The binder covered a largely helical surface of a heavy-metal-associated domain-containing protein from Campylobacterales, where aliphatic side chains and two phenylalanines lay among several lysines. All structures and effects on binding described here were computed, and none was measured.

Target sequence: MTYIYEIQNIRCGGCANTITKELLKIFESVSVDVESKKVTVELKNEDEIAKGSEALKKLGYPLIDEDSGLIDKAKSFVSCAVGKFD

Starting minibinder, with 79 residues and three helices: SIDEEEFDRFLDEMDELMDRAERDPELRERFIRVLGDDIFQLAEAILEGGDDGAMTEEEREEVIESMMEKFKDFKRRLQ

The two are predicted to dock like this:
């Protein structure tokens, strides 16, 4: 089952690398589109949707309709930097 | 506390520098060597400790401020 998250704070290919790496721990496949700010996953069941959004929030990429503050932006920066250079 | 406009400007400057570093192997190596440990330490403080209450919000802001100052020092040395 294909599901699409719309997120904020994504800025670069490094963000995509980090999101992909972490979400592959939950989902069978992950695709990230930095330009459209969409993360596409393959679910086993609908119970996994919340796991994905929670993981994205922890990485600093809350859903477009969630609150984002200074700490979330800092998280997204760190996630992006790690994904880009490590 | 951190001014949000100043922080957004900092992020824009960091994004520009990281984009440059992707295209410039020498700058990439210096960026990782000078700032890499600090970025990794920030990741530990914010990503792993943040949601479970291991650090207070003020402690996280202090880590962010420290990183912003080190970045300013890094930029100064590039000139």
């Amino acid at each position: 089952m294909t599901y699409i998250y719309e997120i904020q704070n994504i800025r670069c290919g490094g963000c995509a690398n980090t999101i992909t790496k972490e979400l592959l721990k939950i989902f069978e496949s992950v695709s990230v589109d930095v330009e459209s700010k969409k993360v596409t996953v393959e679910l086993k069941n609908e119970d996994e949707i919340a796991k994905g959004s929670e993981a994205l929030k922890k990485l600093g990429y809350p859903l477009i309709d969630e609150d984002s503050g200074l700490i979330d932006k800092a998280k997204s920066f760190v996630s992006c930097a790690v994904g880009k250079f490590d | 506390s951190i001014d949000e406009e100043e922080f957004d400007r900092f992020l824009d400057e960091m994004d520009e520098l990281m984009d440059r570093a992707e295209r410039d192997p020498e700058l990439r190596e210096r960026f990782i060597r000078v700032l890499g440990d600090d970025i990794f330490q920030l990741a530990e403080a914010i990503l792993e400790g943040g949601d479970d209450g291991a650090m207070t919000e003020e402690e996280r802001e202090e880590v962010i401020e420290s990183m912003m100052e080190k970045f300013k020092d890094f930029k100064r040395r590039l000139q």

The first variant, M18L/R28L, ranked worse than the starting design. In helix 1, Leu18 kept methionine's contacts with target Phe77, Ala81, Lys84 and Phe85. In helix 2, Leu28 still lay against target Phe85 but could not replace arginine's hydrogen bond to its backbone. That loss may have mattered, though binder Ala21 and Met67 also lost their contacts with the target's phenylalanines.

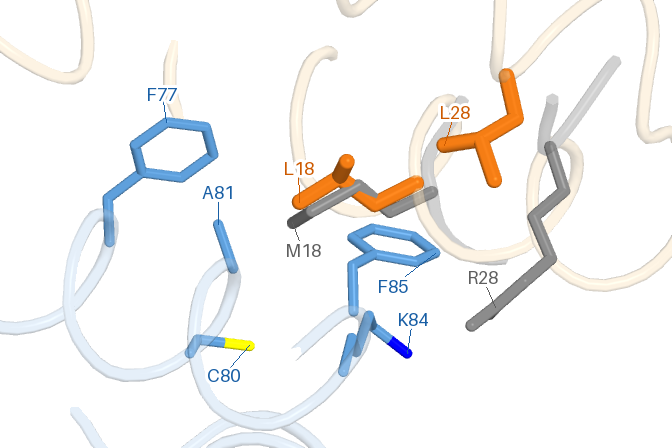
M18L/R28L beside target Phe77, Ala81, Lys84 and Phe85, with old side chains gray, new ones orange and target residues blue. Dashes in these pictures mark polar contacts in a single prediction; the text counts only contacts that most of the models share.

D8R/M14F/F31L was strongly disfavored by the calculation. Binder Asp8 had formed a salt bridge with target Lys73, while Met14 and Phe31 had rested on target Phe77 and Phe85, respectively. The variant could not be placed reliably, so charge repulsion at position 8 and crowding at 14 remained only possible causes.

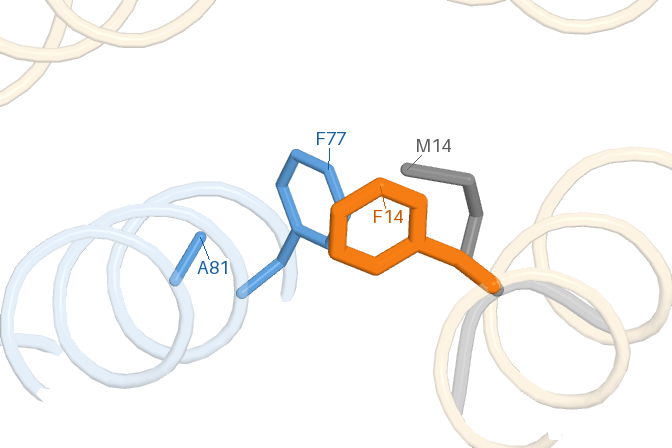
M14F near target Phe77 and Ala81.

E4I/F31S ranked about level with the start, which remained the incumbent. Ile4 reached target Leu70 and Lys73, where glutamate had made no lasting contact, and Ser31 still touched target Phe85 despite its small size. Gains and losses elsewhere in the interface may have balanced out.

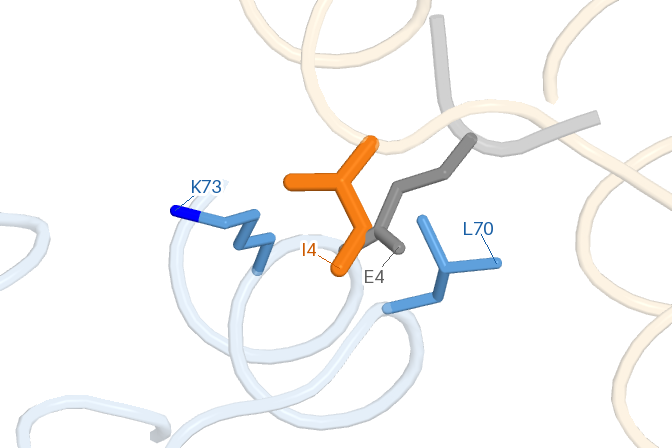
E4I beside target Leu70 and Lys73.

F7M/D37P/F40G/R60M was predicted to strengthen binding and became the incumbent. Met7 kept only target Leu70 from phenylalanine's contacts with Leu70, Lys73 and Ala74. In helix 3, position 60 moved from target Ile71 to Lys75, and shedding a positive charge near that lysine may have helped. Positions 37 and 40 had no steady partner before or after. Binder Ile46 gained target Leu59 and Val78 as Leu47 left target Leu59 and Lys75, but no single change could be credited.

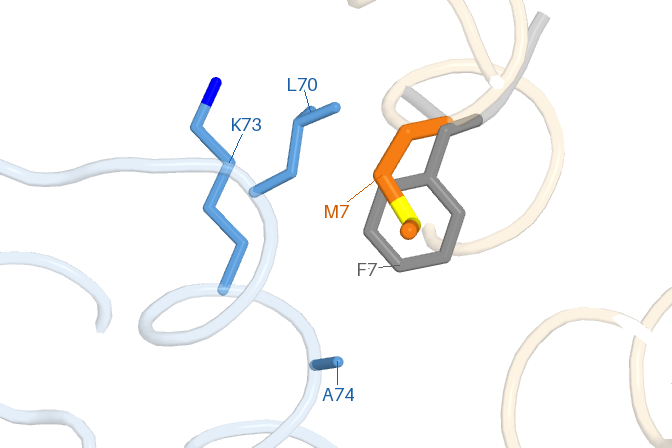
F7M among target Leu70, Lys73 and Ala74.

With E4D/A21P/E22N/L47Q, the design was predicted to bind more weakly. The shorter Asp4 lost a salt bridge to target Lys73 and contact with Leu70. Binder Pro21 leaned on target Phe85, Asn22 hydrogen-bonded to the backbone of target Lys84, and the backbone of Gln47 bonded to target Lys58. These additions were apparently outweighed, perhaps by the lost bridge or by proline straining helix 1.

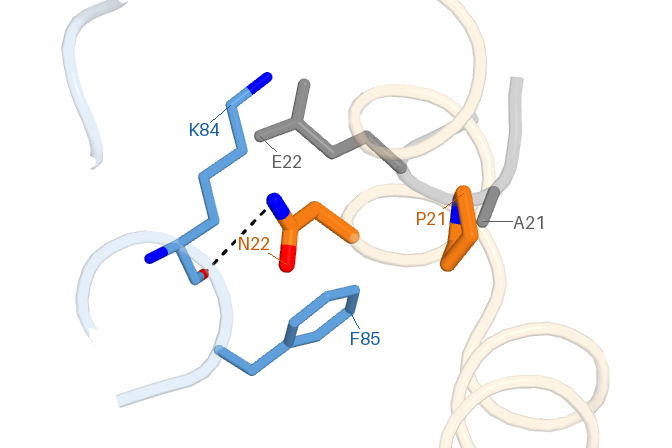
A21P/E22N next to target Lys84 and Phe85.

M7A/M18H/F31I/I46Q ranked far worse and gave no trustworthy arrangement of the complex. All four original side chains had met hydrophobic target residues: Met7 at Leu70, Met18 at Phe77, Ala81 and Phe85, Phe31 at Phe85, and Ile46 at Leu59 and Val78. Making them smaller or more polar together probably removed too much nonpolar packing.

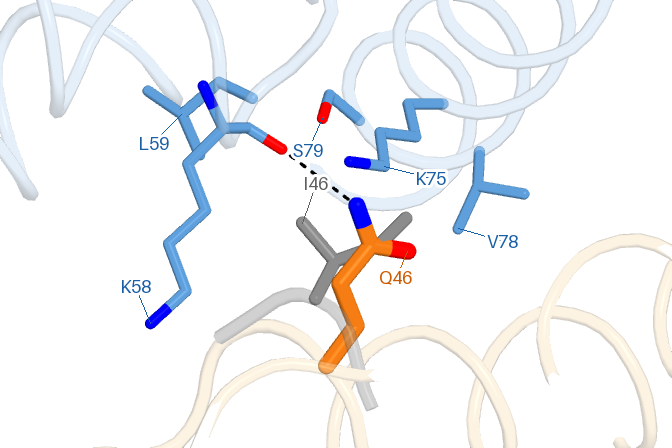
I46Q near target Leu59, Lys75 and Val78.

E4K/L11M left predicted binding essentially unchanged and was not kept. Met11 touched target Lys73 and Phe77, as leucine had. Lys4 stayed against target Leu70, but the salt bridges from binder Glu4 and Asp8 to target Lys73 both disappeared, suggesting that they were dispensable here.

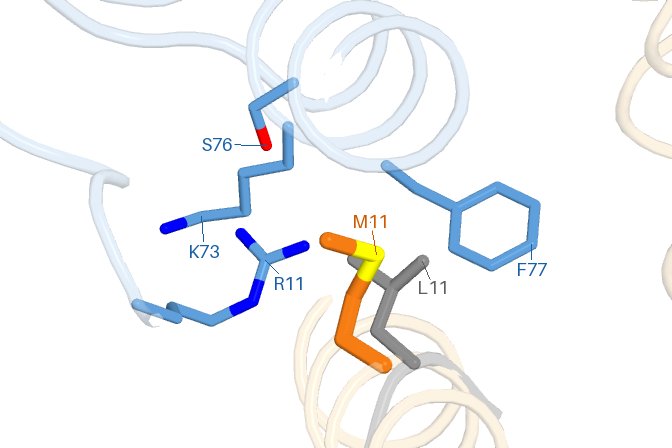
L11M among target Arg11, Lys73 and Phe77.

I32F/L35F/L47F was favored by the calculation, and all three helix 2 changes were carried forward. Leu47 had touched only target Glu22, whereas Phe47 spanned target Thr18, Glu22, Leu59 and Val82. Phe32 reached target Phe85, which isoleucine had not, while position 35 remained without a steady contact. The larger rings plausibly buried more surface at both sites, although their shares were not separated.

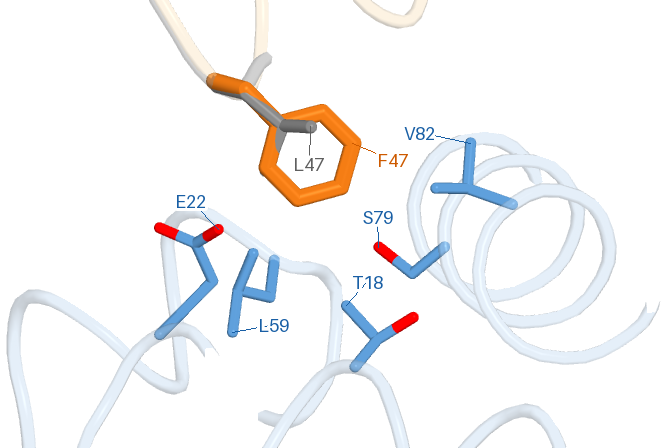
L47F beside target Thr18, Glu22, Leu59 and Val82.

The variant L42M/E57D was predicted to bind more tightly and took over as incumbent. Position 42 still met target Val78, and position 57 still met target Ile71. Binder Ile2 gained contact with target Leu70, but otherwise the contacts offered little explanation.

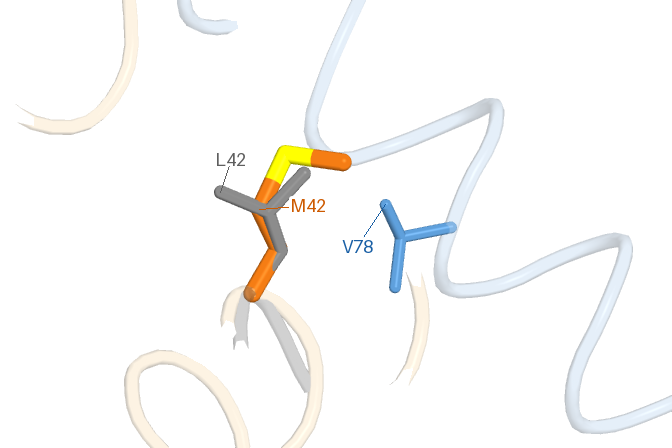
L42M against target Val78.

L11V/I64M ranked better and was also adopted. The shorter Val11 exchanged target Lys73 and Phe77 for Arg11, while Met64 kept isoleucine's contact with target Ala74. Nearby, binder Met7 shifted from target Ala74 to Lys73, and binder Met42 gained Ala74. The benefit may have come from this repacking among the helices.

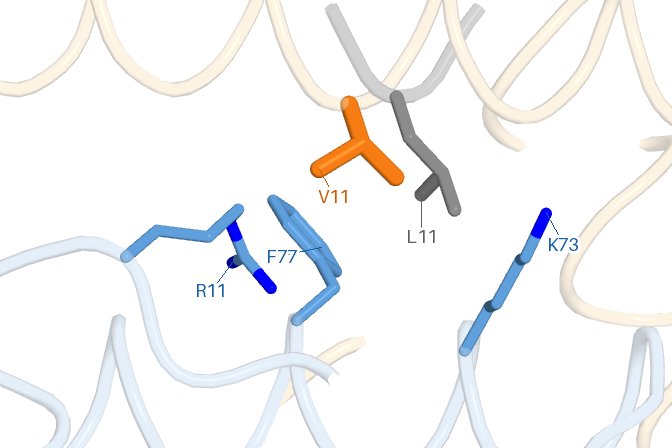
L11V near target Arg11, Lys73 and Phe77.

E5A/K72P made no appreciable difference to the ranking, so the incumbent stayed. Neither binder position held a steady target contact before or after. Proline usually disturbs a helix, but no net cost appeared at this site in helix 3.

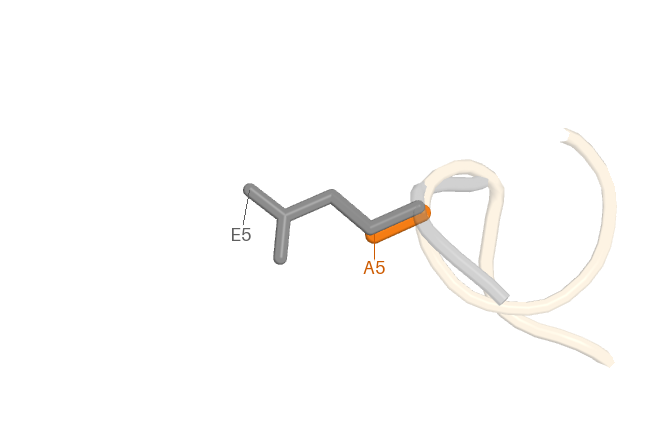
E5A, with no target residue close enough to draw.

G53A/A54R/D73V was neither favored nor disfavored, and was set aside. Binder loop positions 53 and 54 and helix 3 position 73 did not engage the target in either form, which probably explained the indifference.

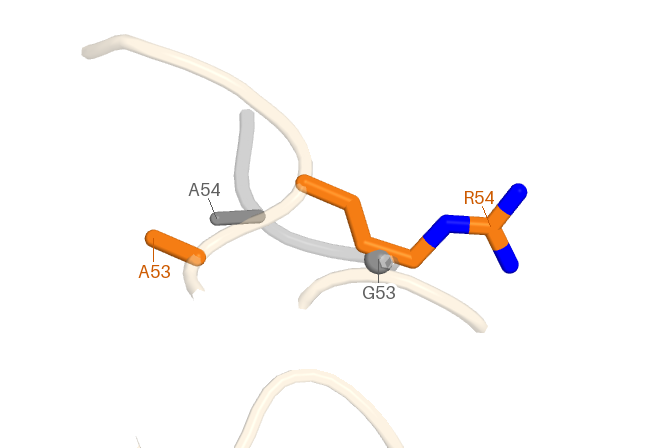
G53A/A54R, with the old binder overlaid on the new pose and no target residue near enough to show.

For E4N/E22K/A43K, predicted binding was about that of the incumbent, which was retained. Binder positions 4 and 22 lost their salt bridges to target Lys73 and Lys84, although Lys22 still lay along target Lys84 and Phe85. Where alanine had only grazed the surface, Lys43 met target Val82 and paired with target Asp86, possibly compensating.

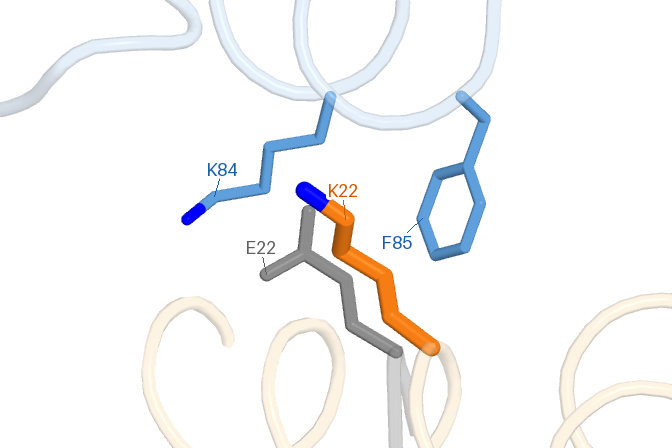
E22K beside target Lys84 and Phe85.

E4N/D8H/R28Q ranked alongside the incumbent without replacing it. Both salt bridges to target Lys73 were lost, leaving Asn4 on target Leu70 and His8 just brushing the lysine. Gln28 preserved arginine's contact with target Phe85. Again, charge pairing with target Lys73 appeared to contribute little.

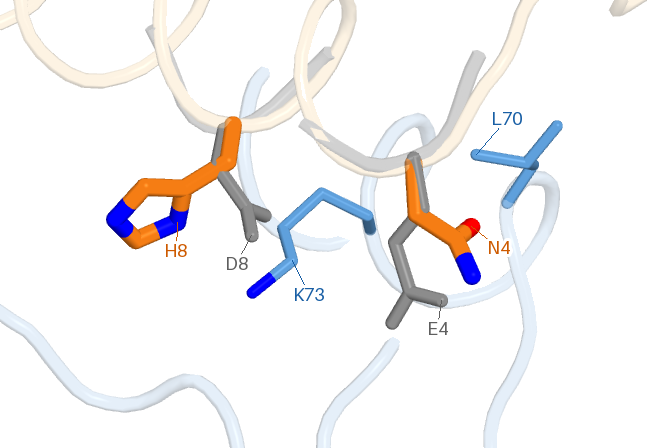
E4N/D8H near target Leu70 and Lys73.

D3E/V11F/A43M/E61I was predicted to weaken binding greatly. Position 11 left target Arg11 for Lys73, Ala74 and Phe77. Met43 and Ile61 firmed up marginal contacts with target Val82 and Ile71, while position 3 lost its faint touch on target Leu70. Binder Ile2, Met7 and Met42 each lost a contact, so the bulky Phe11 may have displaced its neighbors, though it was not tested alone.

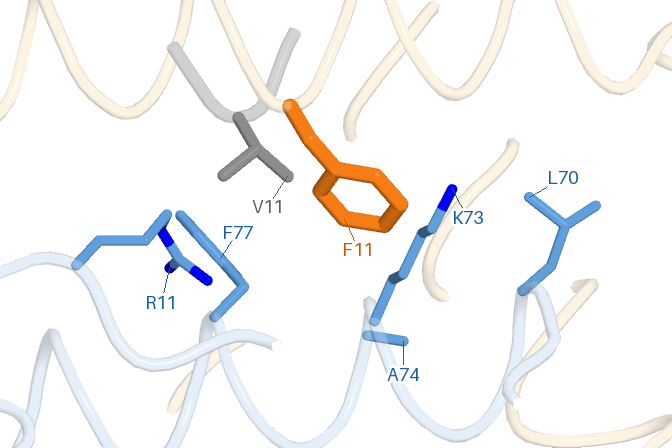
V11F among target Arg11, Lys73, Ala74 and Phe77.

M7F/V11L/F47L, which restored three starting residues, ranked about the same as the incumbent and was not adopted. Phe7 traded target Lys73 for Ala74, Leu11 returned from target Arg11 to Lys73 and Phe77, and Leu47 kept target Glu22 and Val82 but lost Thr18 and Leu59. Either these effects offset one another, or the earlier gains owed more to the accompanying changes.

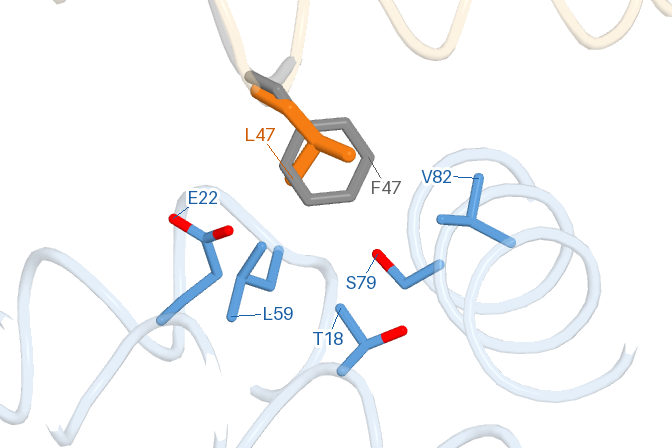
F47L beside target Thr18, Glu22, Leu59 and Val82.

The best design overall was the incumbent established by L11V/I64M. It carried F7M/L11V/I32F/L35F/D37P/F40G/L42M/L47F/E57D/R60M/I64M, ranked far better than the start and had a confidently predicted interface.

Final sequence: SIDEEEMDRFVDEMDELMDRAERDPELRERFFRVFGPDIGQMAEAIFEGGDDGAMTDEEMEEVMESMMEKFKDFKRRLQ

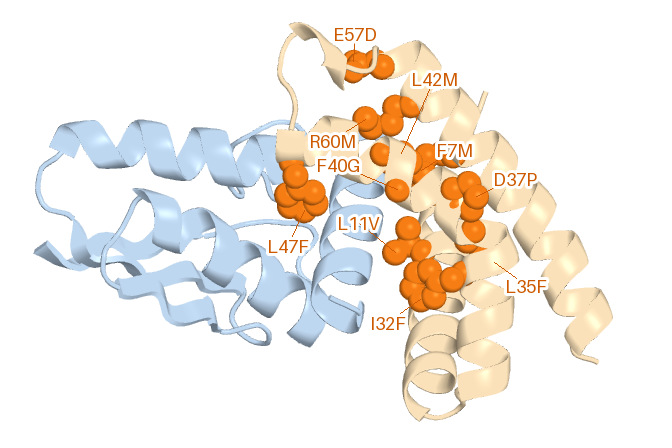
The whole final complex, with the target pale blue, the binder pale orange and side chains that differ from the start as orange spheres.

Against this target, the predictions favored a broad nonpolar face built from all three binder helices. Binder Met14, Met18, Phe32, Ile39 and Met67 covered target Phe77, Ala81 and Phe85. Binder Met42, Ile46 and Phe47 covered target Leu59, Ala74, Val78 and Val82, while binder Met7, Met60 and Met64 lined the target stretch from Leu70 to Lys75. Flexible methionines and helix 2 aromatics featured in the favored variants, always in combination with other changes. Phenylalanine at 7 with leucine at 11 and 47 served about equally well.

Polar positions appeared more forgiving. Binder Asp15 and Asp19 paired with target Arg11 and Lys84 but were never varied, whereas the acids at binder positions 4, 8 and 22 could be replaced in some combinations without predicted cost. The calculation disfavored combinations that made the nonpolar face smaller and more polar, put phenylalanine at binder position 11 or 14, introduced proline at 21, or placed leucine at both 18 and 28.